Side-chain substitutions in a nanobody against a response regulator receiver domain

The target is a response regulator receiver domain-containing protein from Flavobacteriaceae.

Target sequence: MSDKRKIKILFIDDDKATNFLNKHLAKGYGDIESIYLKHSGFEAMEFLENCCNNCENIPNLIFLDINMPAMNGWEFLEEFYNLDEKVVNQIKVIILSSSDDPGDIKRFESNDRLLDFIRKPLNAQTLGSVIQKI

Starting nanobody, numbered sequentially along the chain: EVQLVESGGGLVQPGRSLTLSCAASGFPISRVPMGWYRQAPGKQRELVAAIYIGFTLYADSVKGRFTISRDNAKNSIYLQMNSLRPEDTALYYCAAFGSSSDEFGYWGQGTQVTVSS

In silico complex, binder last:
Amino acid sequence: MSDKRKIKILFIDDDKATNFLNKHLAKGYGDIESIYLKHSGFEAMEFLENCCNNCENIPNLIFLDINMPAMNGWEFLEEFYNLDEKVVNQIKVIILSSSDDPGDIKRFESNDRLLDFIRKPLNAQTLGSVIQKI
Amino acid sequence: EVQLVESGGGLVQPGRSLTLSCAASGFPISRVPMGWYRQAPGKQRELVAAIYIGFTLYADSVKGRFTISRDNAKNSIYLQMNSLRPEDTALYYCAAFGSSSDEFGYWGQGTQVTVSS
Repeated sequence: MSDKRKIKILFIDDDKATNFLNKHLAKGYGDIESIYLKHSGFEAMEFLENCCNNCENIPNLIFLDINMPAMNGWEFLEEFYNLDEKVVNQIKVIILSSSDDPGDIKRFESNDRLLDFIRKPLNAQTLGSVIQKI
Repeated sequence: EVQLVESGGGLVQPGRSLTLSCAASGFPISRVPMGWYRQAPGKQRELVAAIYIGFTLYADSVKGRFTISRDNAKNSIYLQMNSLRPEDTALYYCAAFGSSSDEFGYWGQGTQVTVSS
């Protein structure tokens, strides 16, 4: 029994090079329908608000960098959870971090709405594992 | 000014190996994603391999046969191509990520690889 999934991924990272490489990594998967790149928490929130208002292009999966200027990943999550609950519940969020900050790990562990916490850089094995969980 | 100069292309028999080189000037290659693209006649340009800070990426068609590497001291990247097939025939381009866009923004002129008996 074959199940063709339509996966829409949003990558949120202020490092344009990282976003570019993550996009190319994700293009290797036939299950992925759309890949969106945003370079700040504010840019990502604007995108998601538009998705909510138009009921279109709502991502299934977000990869969220913690360490971003102006609005870090934790601050982004506070605003994200204020969006329409019906939309938020459809979206799985994965934290990407460049470090093993114990505070960030504890915040992840205390949030049962987050799917996973992954060390940067993202690789094919890790991405494949995440896609299987969706 | 940024320049990327490819070398090492040529005519080779199937099953043989070839190493491409790309010398970069005007920026340190250690700080940006670098990659190899190829374009066969009548086809679109495709990513072959990319390298960035502990990260490598390969097209499925070349996995296990091609290896990208970097030498920061020579400010160069390389593409080792083993077990070459006629389908690998293409113009191979070196590319570097442009800081003002989400795409590769700097390109070399290309080096031709032809695999035929």

Every structure and outcome described here comes from computation, and none has been measured.

1. The first variant carries L57D in CDR2 and S100G in CDR3, and the predicted effect is reduced binding. Neither it nor the starting nanobody can be placed reliably on the target, so no contacts explain the result. One substitution trades a hydrophobic side chain for a charge, and the other gives the backbone more freedom. The starting design remains the parent sequence.

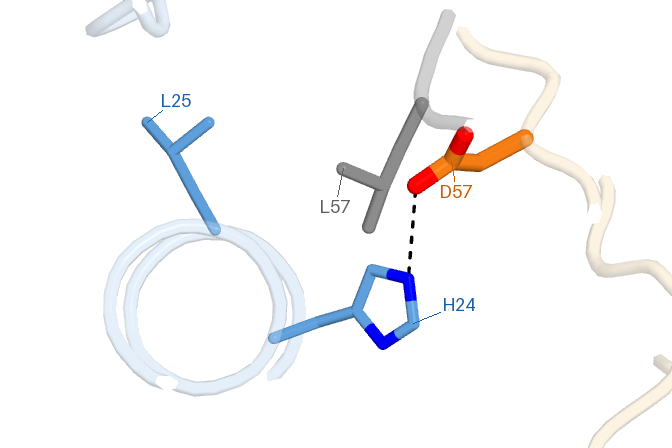
L57D near target H24 and L25, with the old side chain in gray, the new one in orange and target residues in blue. Here and below, any dashes link polar atoms that lie close in one sampled model; the text follows the consensus of the predictions, so the two can differ.

2. In terms of predicted binding, G54D with D102E is a large improvement over the parent sequence. The nanobody now adopts a well-defined pose. In CDR2, D54 grazes target P121, while in CDR3, E102 lies against target K16 and forms a salt bridge with it. The extra methylene of glutamate may help it reach the lysine, although the gain cannot be assigned to either substitution alone. Both are carried forward.

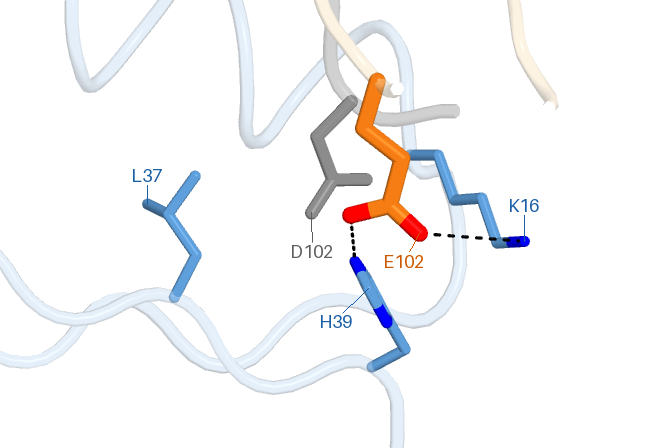
D102E with target K16, L37 and H39.

3. Modelling of P33N with E102D places the variant far below the parent sequence. In the parent, P33 of CDR1 rests on target A17, F20 and L21, a nonpolar patch on a helix, and E102 pairs with target K16. The variant has no dependable pose. A polar amide probably suits that patch poorly, though the shorter acid may also contribute.

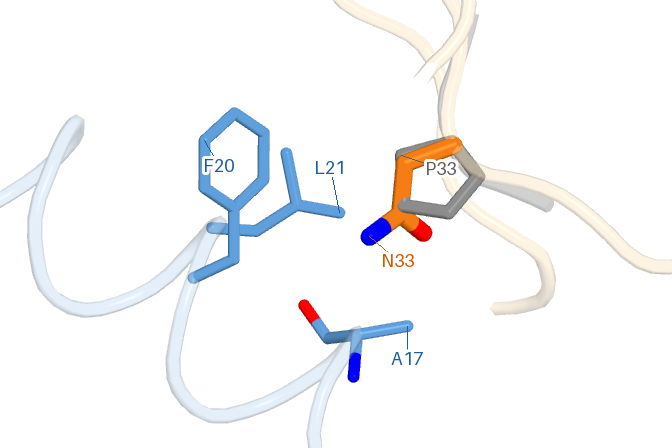
P33N laid onto the parent's pose, with target A17, F20 and L21.

4. Y52H with E102V is predicted to weaken binding greatly. The parent's Y52, in CDR2, hydrogen bonds to target D15 and lies against A17 and L21. Histidine is shorter and may be unable to serve both roles, while valine at binder position 102 cannot form a salt bridge to target K16. No reliable pose emerges to show which loss matters more.

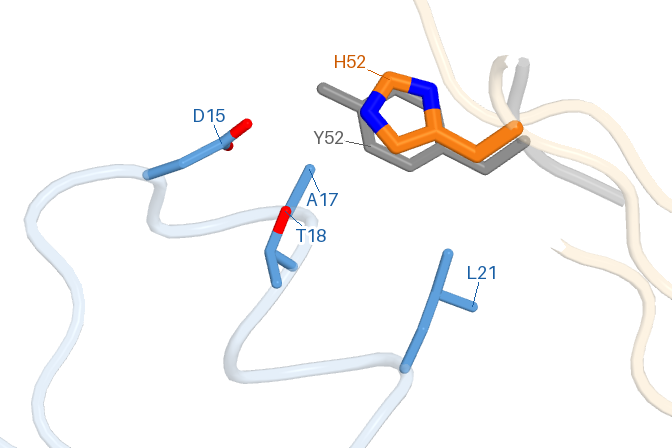
Y52H with target D15, A17, T18 and L21.

5. For P33L with L57Y, the prediction is enhanced binding. Binder L33 meets target A17, F20 and L21 as proline does, and its larger nonpolar side chain may cover them better. Binder Y57 keeps leucine's contact with target H24 but not with L25. Elsewhere, binder E102 gains target H39 and loses its salt bridge to K16, and binder E103 gives up its close contact with target F20 and its salt bridge to K23. Those ion pairs therefore appear dispensable. Both substitutions enter the parent sequence.

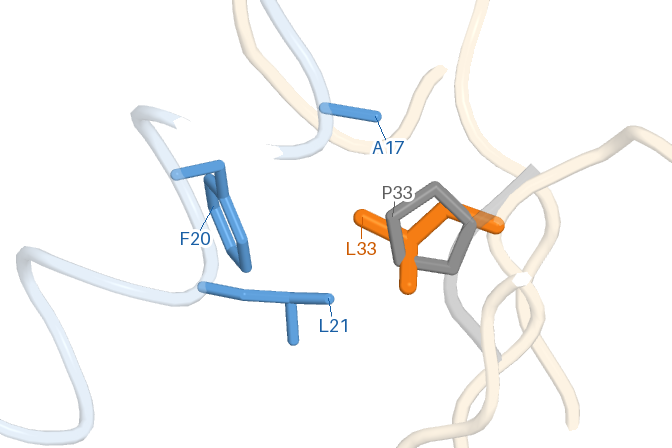
P33L with target A17, F20 and L21.

6. In terms of predicted binding, L33V with E103F is a large step backward. The parent's L33 covers target A17, F20 and L21, and its E103 only brushes F20; the variant cannot be positioned with confidence. Valine branches close to the backbone and may fit the patch less well, or the bulky ring at 103 may disturb CDR3.

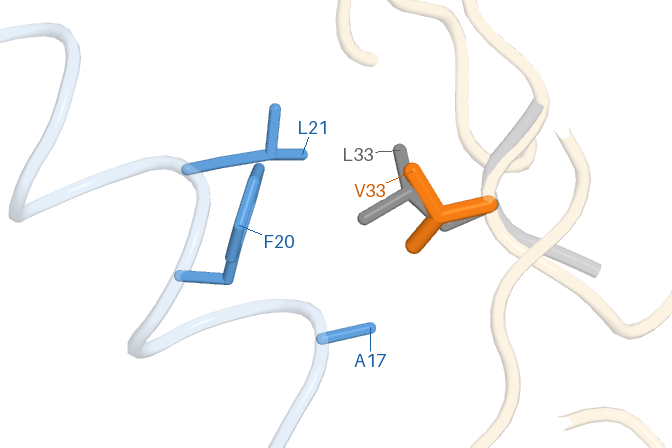
L33V laid onto the parent's pose, with target A17, F20 and L21.

7. Modelling of F55Y with F97M places the variant about level with the parent sequence. In CDR2, Y55 retains phenylalanine's contacts with target L21 and P121 and adds T18. In CDR3, M97 stays on target A17 and F20 but loses K16. Both replacements seem to preserve the nonpolar contacts that matter, though opposing effects could also cancel. The parent is unchanged.

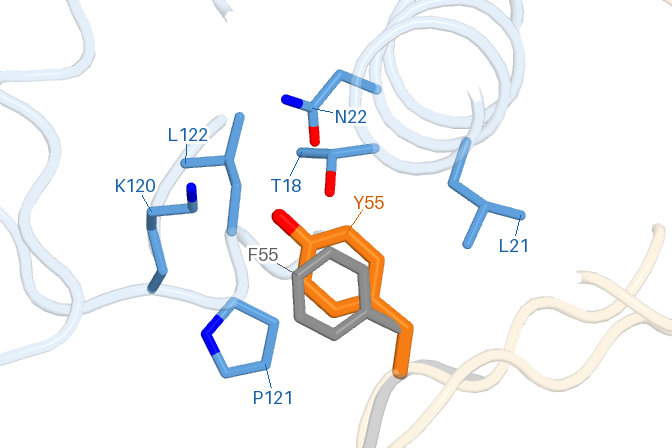
F55Y with target T18, L21, N22, K120, P121 and L122.

8. Y57L with E102D is predicted to leave binding essentially unchanged. Binder position 57 contacts target H24 with either side chain. The parent's E102 lies against target K16 and H39 and hydrogen bonds to the histidine, whereas D102 only skims K16, F20 and H39. In this background, neither the ring at 57 nor the full reach of glutamate appears essential. The parent is retained.

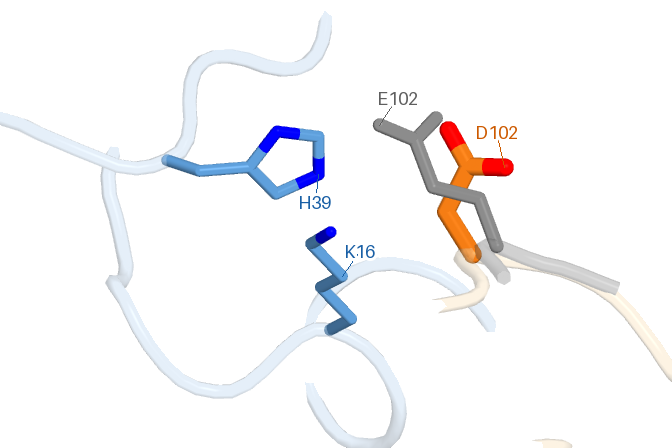
E102D with target K16 and H39.

9. For Y52L with E102F, the prediction is sharply reduced binding. Leucine cannot make the hydrogen bond from binder Y52 to target D15, and phenylalanine cannot make the one from binder E102 to target H39. The variant has no trustworthy pose, plausibly because these polar target residues are left facing nonpolar side chains.

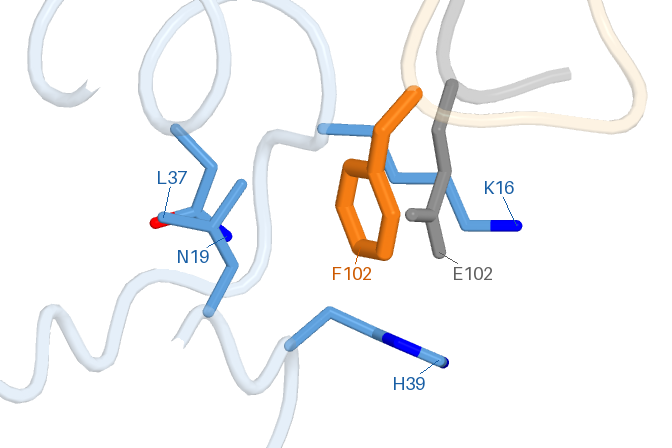
E102F with target K16, N19, L37 and H39.

10. In terms of predicted binding, S100Q with E103V is a major setback. In the parent, S100 makes only glancing contact with target K16, as E103 does with target F20, yet the variant loses its defined pose. Such light contacts do not explain the result, and a change in the shape or charge of CDR3 is one possibility.

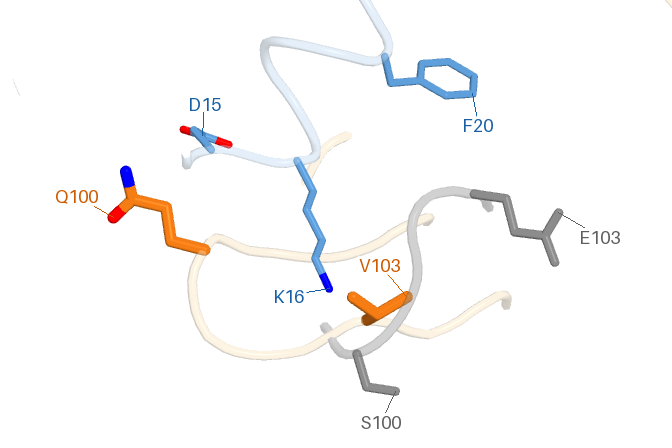
S100Q and E103V laid onto the parent's pose, with target D15, K16 and F20.

11. Modelling of T56I with F97M places the variant above the parent sequence. Binder position 56, in CDR2, has no persistent target contact before or after, and M97 again keeps target A17 and F20 while releasing K16. Binder F55 now extends to target N22 and L25, although binder Y52 loses target L21 and binder E102 loses its hydrogen bond to target H39. Since F97M brings no net gain in variant 7, isoleucine may be helping indirectly by positioning its neighbour F55, but neither substitution is tested alone. Both are carried forward.

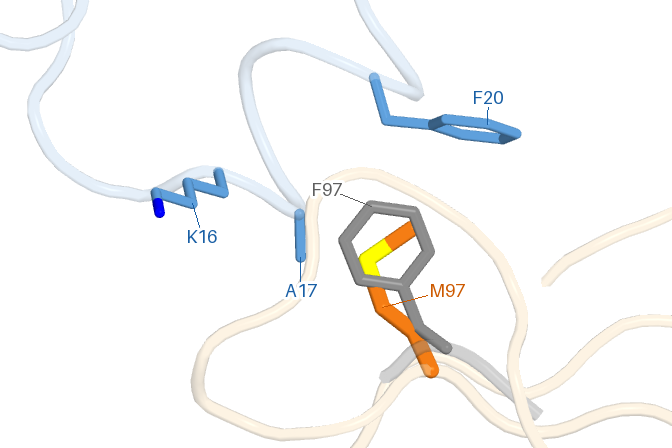
F97M with target K16, A17 and F20.

12. D54G with Y57L is predicted to weaken binding greatly. The parent's D54 sits against target P121, which glycine hardly reaches. Binder L57 keeps the tyrosine's contacts with target H24 and L25 and adds L21, and binder Y52 also regains L21, but binder F55 withdraws from target N22 and L25. Because Y57L is tolerated in variant 8, suspicion falls on the glycine, which may loosen the loop that presents F55.

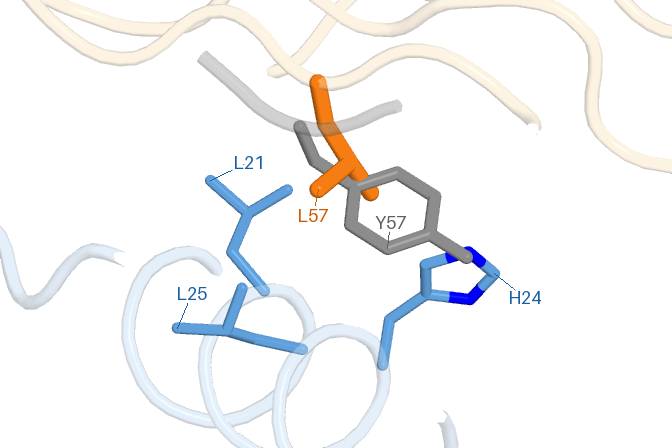
Y57L with target L21, H24 and L25.

13. For D54G with E102D, the prediction is much reduced binding. Binder G54 again nearly loses target P121, and D102 keeps target K16 but not H39; binder Y52 regains target L21. This pair reverses the substitutions of variant 2. As E102D is also tolerated in variant 8, the loss of D54 is the simplest explanation shared by this result and the previous one.

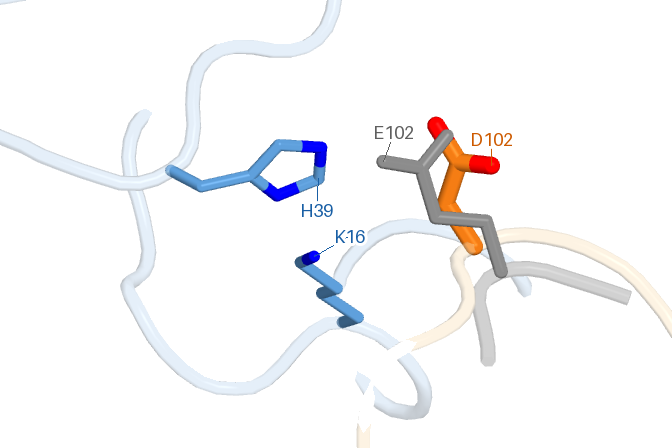
E102D beside target K16 and H39.

14. In terms of predicted binding, Y52E with S101T is a large step backward. Binder E52 still touches target A17, but it replaces the hydrogen bond to target D15 with a nearby like charge. Binder position 101 only grazes target K16 either way. The binder's L33, D54 and F55 lose target L21, P121 and N22 respectively, while its Y57 gains target L21 and a hydrogen bond to H24. Repulsion between the carboxylates is the likely source of the disturbance.

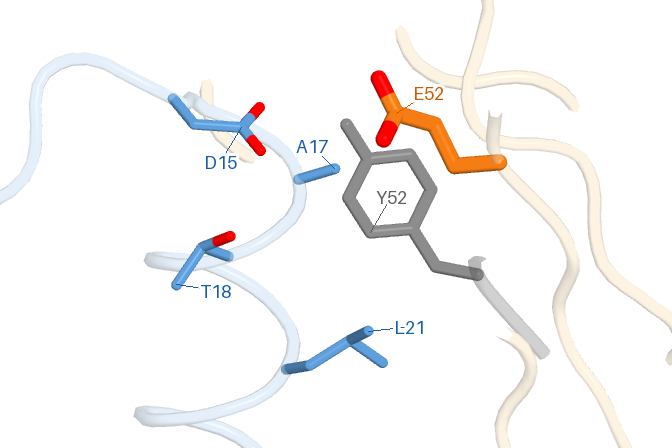
Y52E with target D15, A17, T18 and L21.

15. Modelling of F55L with F104M places the variant far below the parent sequence. The parent's F55 spans target T18, L21, N22, L25 and P121, and leucine falls short of N22 and L25. In CDR3, M104 contacts target F20 as phenylalanine does, and E102 recovers its hydrogen bond to target H39. The reduced coverage at 55 is the most visible loss, though the ring at 104 may matter too.

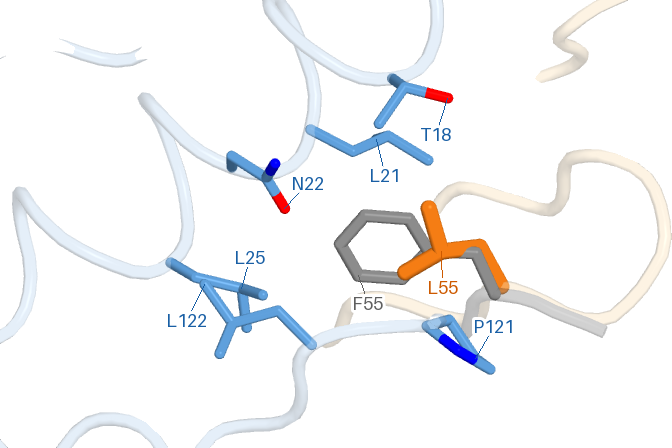
F55L with target T18, L21, N22, L25, P121 and L122.

16. Y52F with E102R is predicted to weaken binding severely. Phenylalanine keeps the ring of binder Y52 but lacks the hydroxyl to hydrogen bond with target D15. Arginine brings a positive charge to a position that lies against target K16 and H39 in the parent. Either change could account for the absence of a reliable pose.

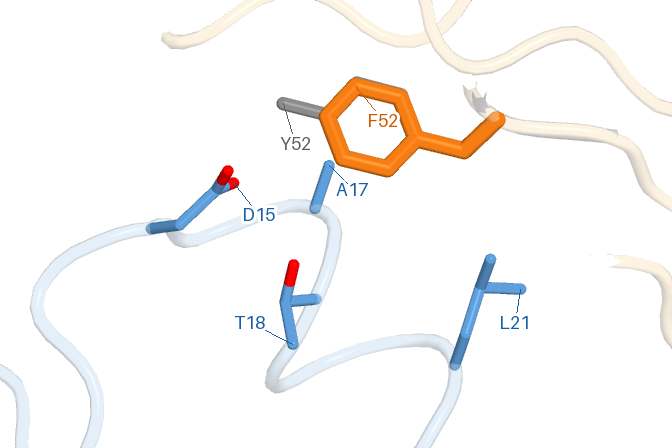
Y52F laid onto the parent's pose, with target D15, A17, T18 and L21.

17. For L33E with F104Y, the prediction is greatly reduced binding. The nanobody takes a different pose. Binder E33 keeps target F20 but leaves A17 and L21, forming a salt bridge to K23 and a hydrogen bond to H24. Binder Y104 loses target F20 and merely brushes H24. The charge at 33 may favor polar partners over the nonpolar patch, and the new bonds apparently do not repay the lost packing.

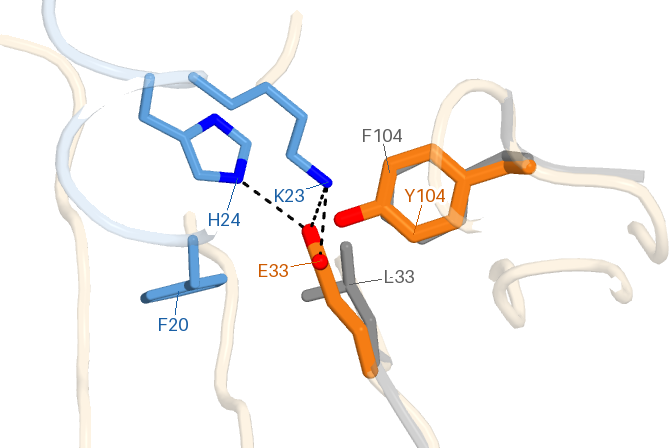
L33E and F104Y with target F20, K23 and H24, the parent laid onto the new pose.

18. In terms of predicted binding, F55L with E102N falls far short of the parent sequence. Binder L55 holds target L21 and P121 but loses T18, N22 and L25, and binder D54 slips off P121. Binder N102 hydrogen bonds to target H39 but no longer lies against K16. The parallel with variant 15 suggests that leucine is too small at 55, although the missing charge at 102 may add to the cost.

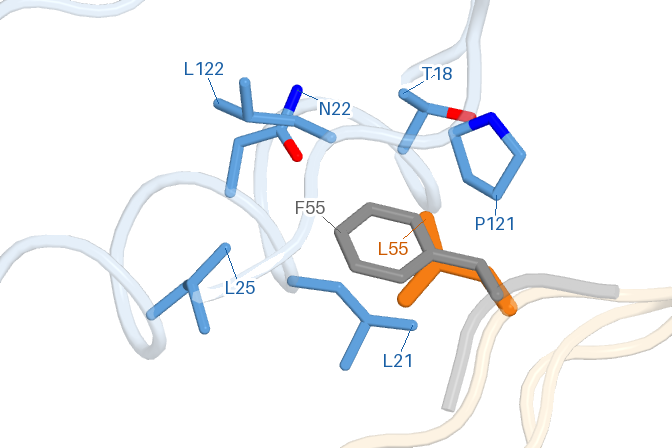
F55L beside target T18, L21, N22, L25, P121 and L122.

The best design overall is variant 11, which carries P33L, G54D, T56I, L57Y, F97M and D102E. Its predicted binding is far better than that of the starting nanobody, and its interface is modelled with confidence.

Final sequence: EVQLVESGGGLVQPGRSLTLSCAASGFPISRVLMGWYRQAPGKQRELVAAIYIDFIYYADSVKGRFTISRDNAKNSIYLQMNSLRPEDTALYYCAAMGSSSEEFGYWGQGTQVTVSS

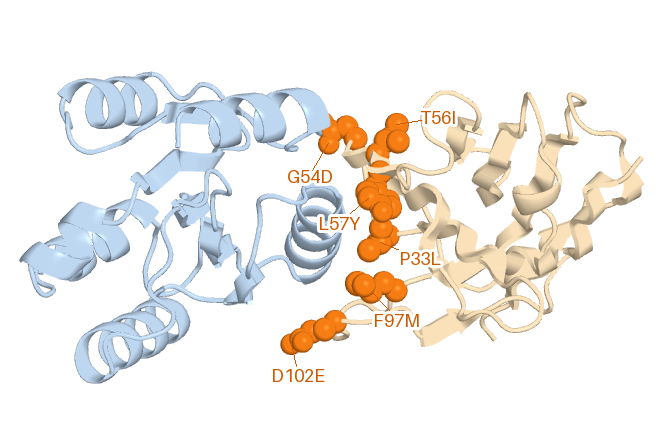
The final complex, with the target in pale blue, the binder in pale orange and the side chains that differ from the start as orange spheres.

The predictions favor a binder that covers the helical face formed by target A17, F20, L21, H24 and L25 with largely nonpolar side chains. Binder L33 and M97 lie over target A17 and F20, joined at F20 by binder F104 and framework L47. Binder position 57 meets target H24 and appears to accept tyrosine or leucine. In CDR2, the favored arrangement is a tyrosine at 52 that hydrogen bonds to target D15, an aspartate at 54 against target P121, and an aromatic ring at 55 that bridges the helix and that proline, perhaps supported by I56. In CDR3, the backbone of S100 hydrogen bonds to target K16, and an acidic residue is preferred at 102, beside target K16 and H39.

Because the substitutions come in pairs, these preferences are inferences. The predictions disfavor variants with asparagine, glutamate or valine at binder position 33, glycine at 54, leucine at 55, a nonacidic residue at 102 or a hydrophobic one at 103. They also disfavor every variant that replaces binder Y52, including one that sets a negative charge beside target D15.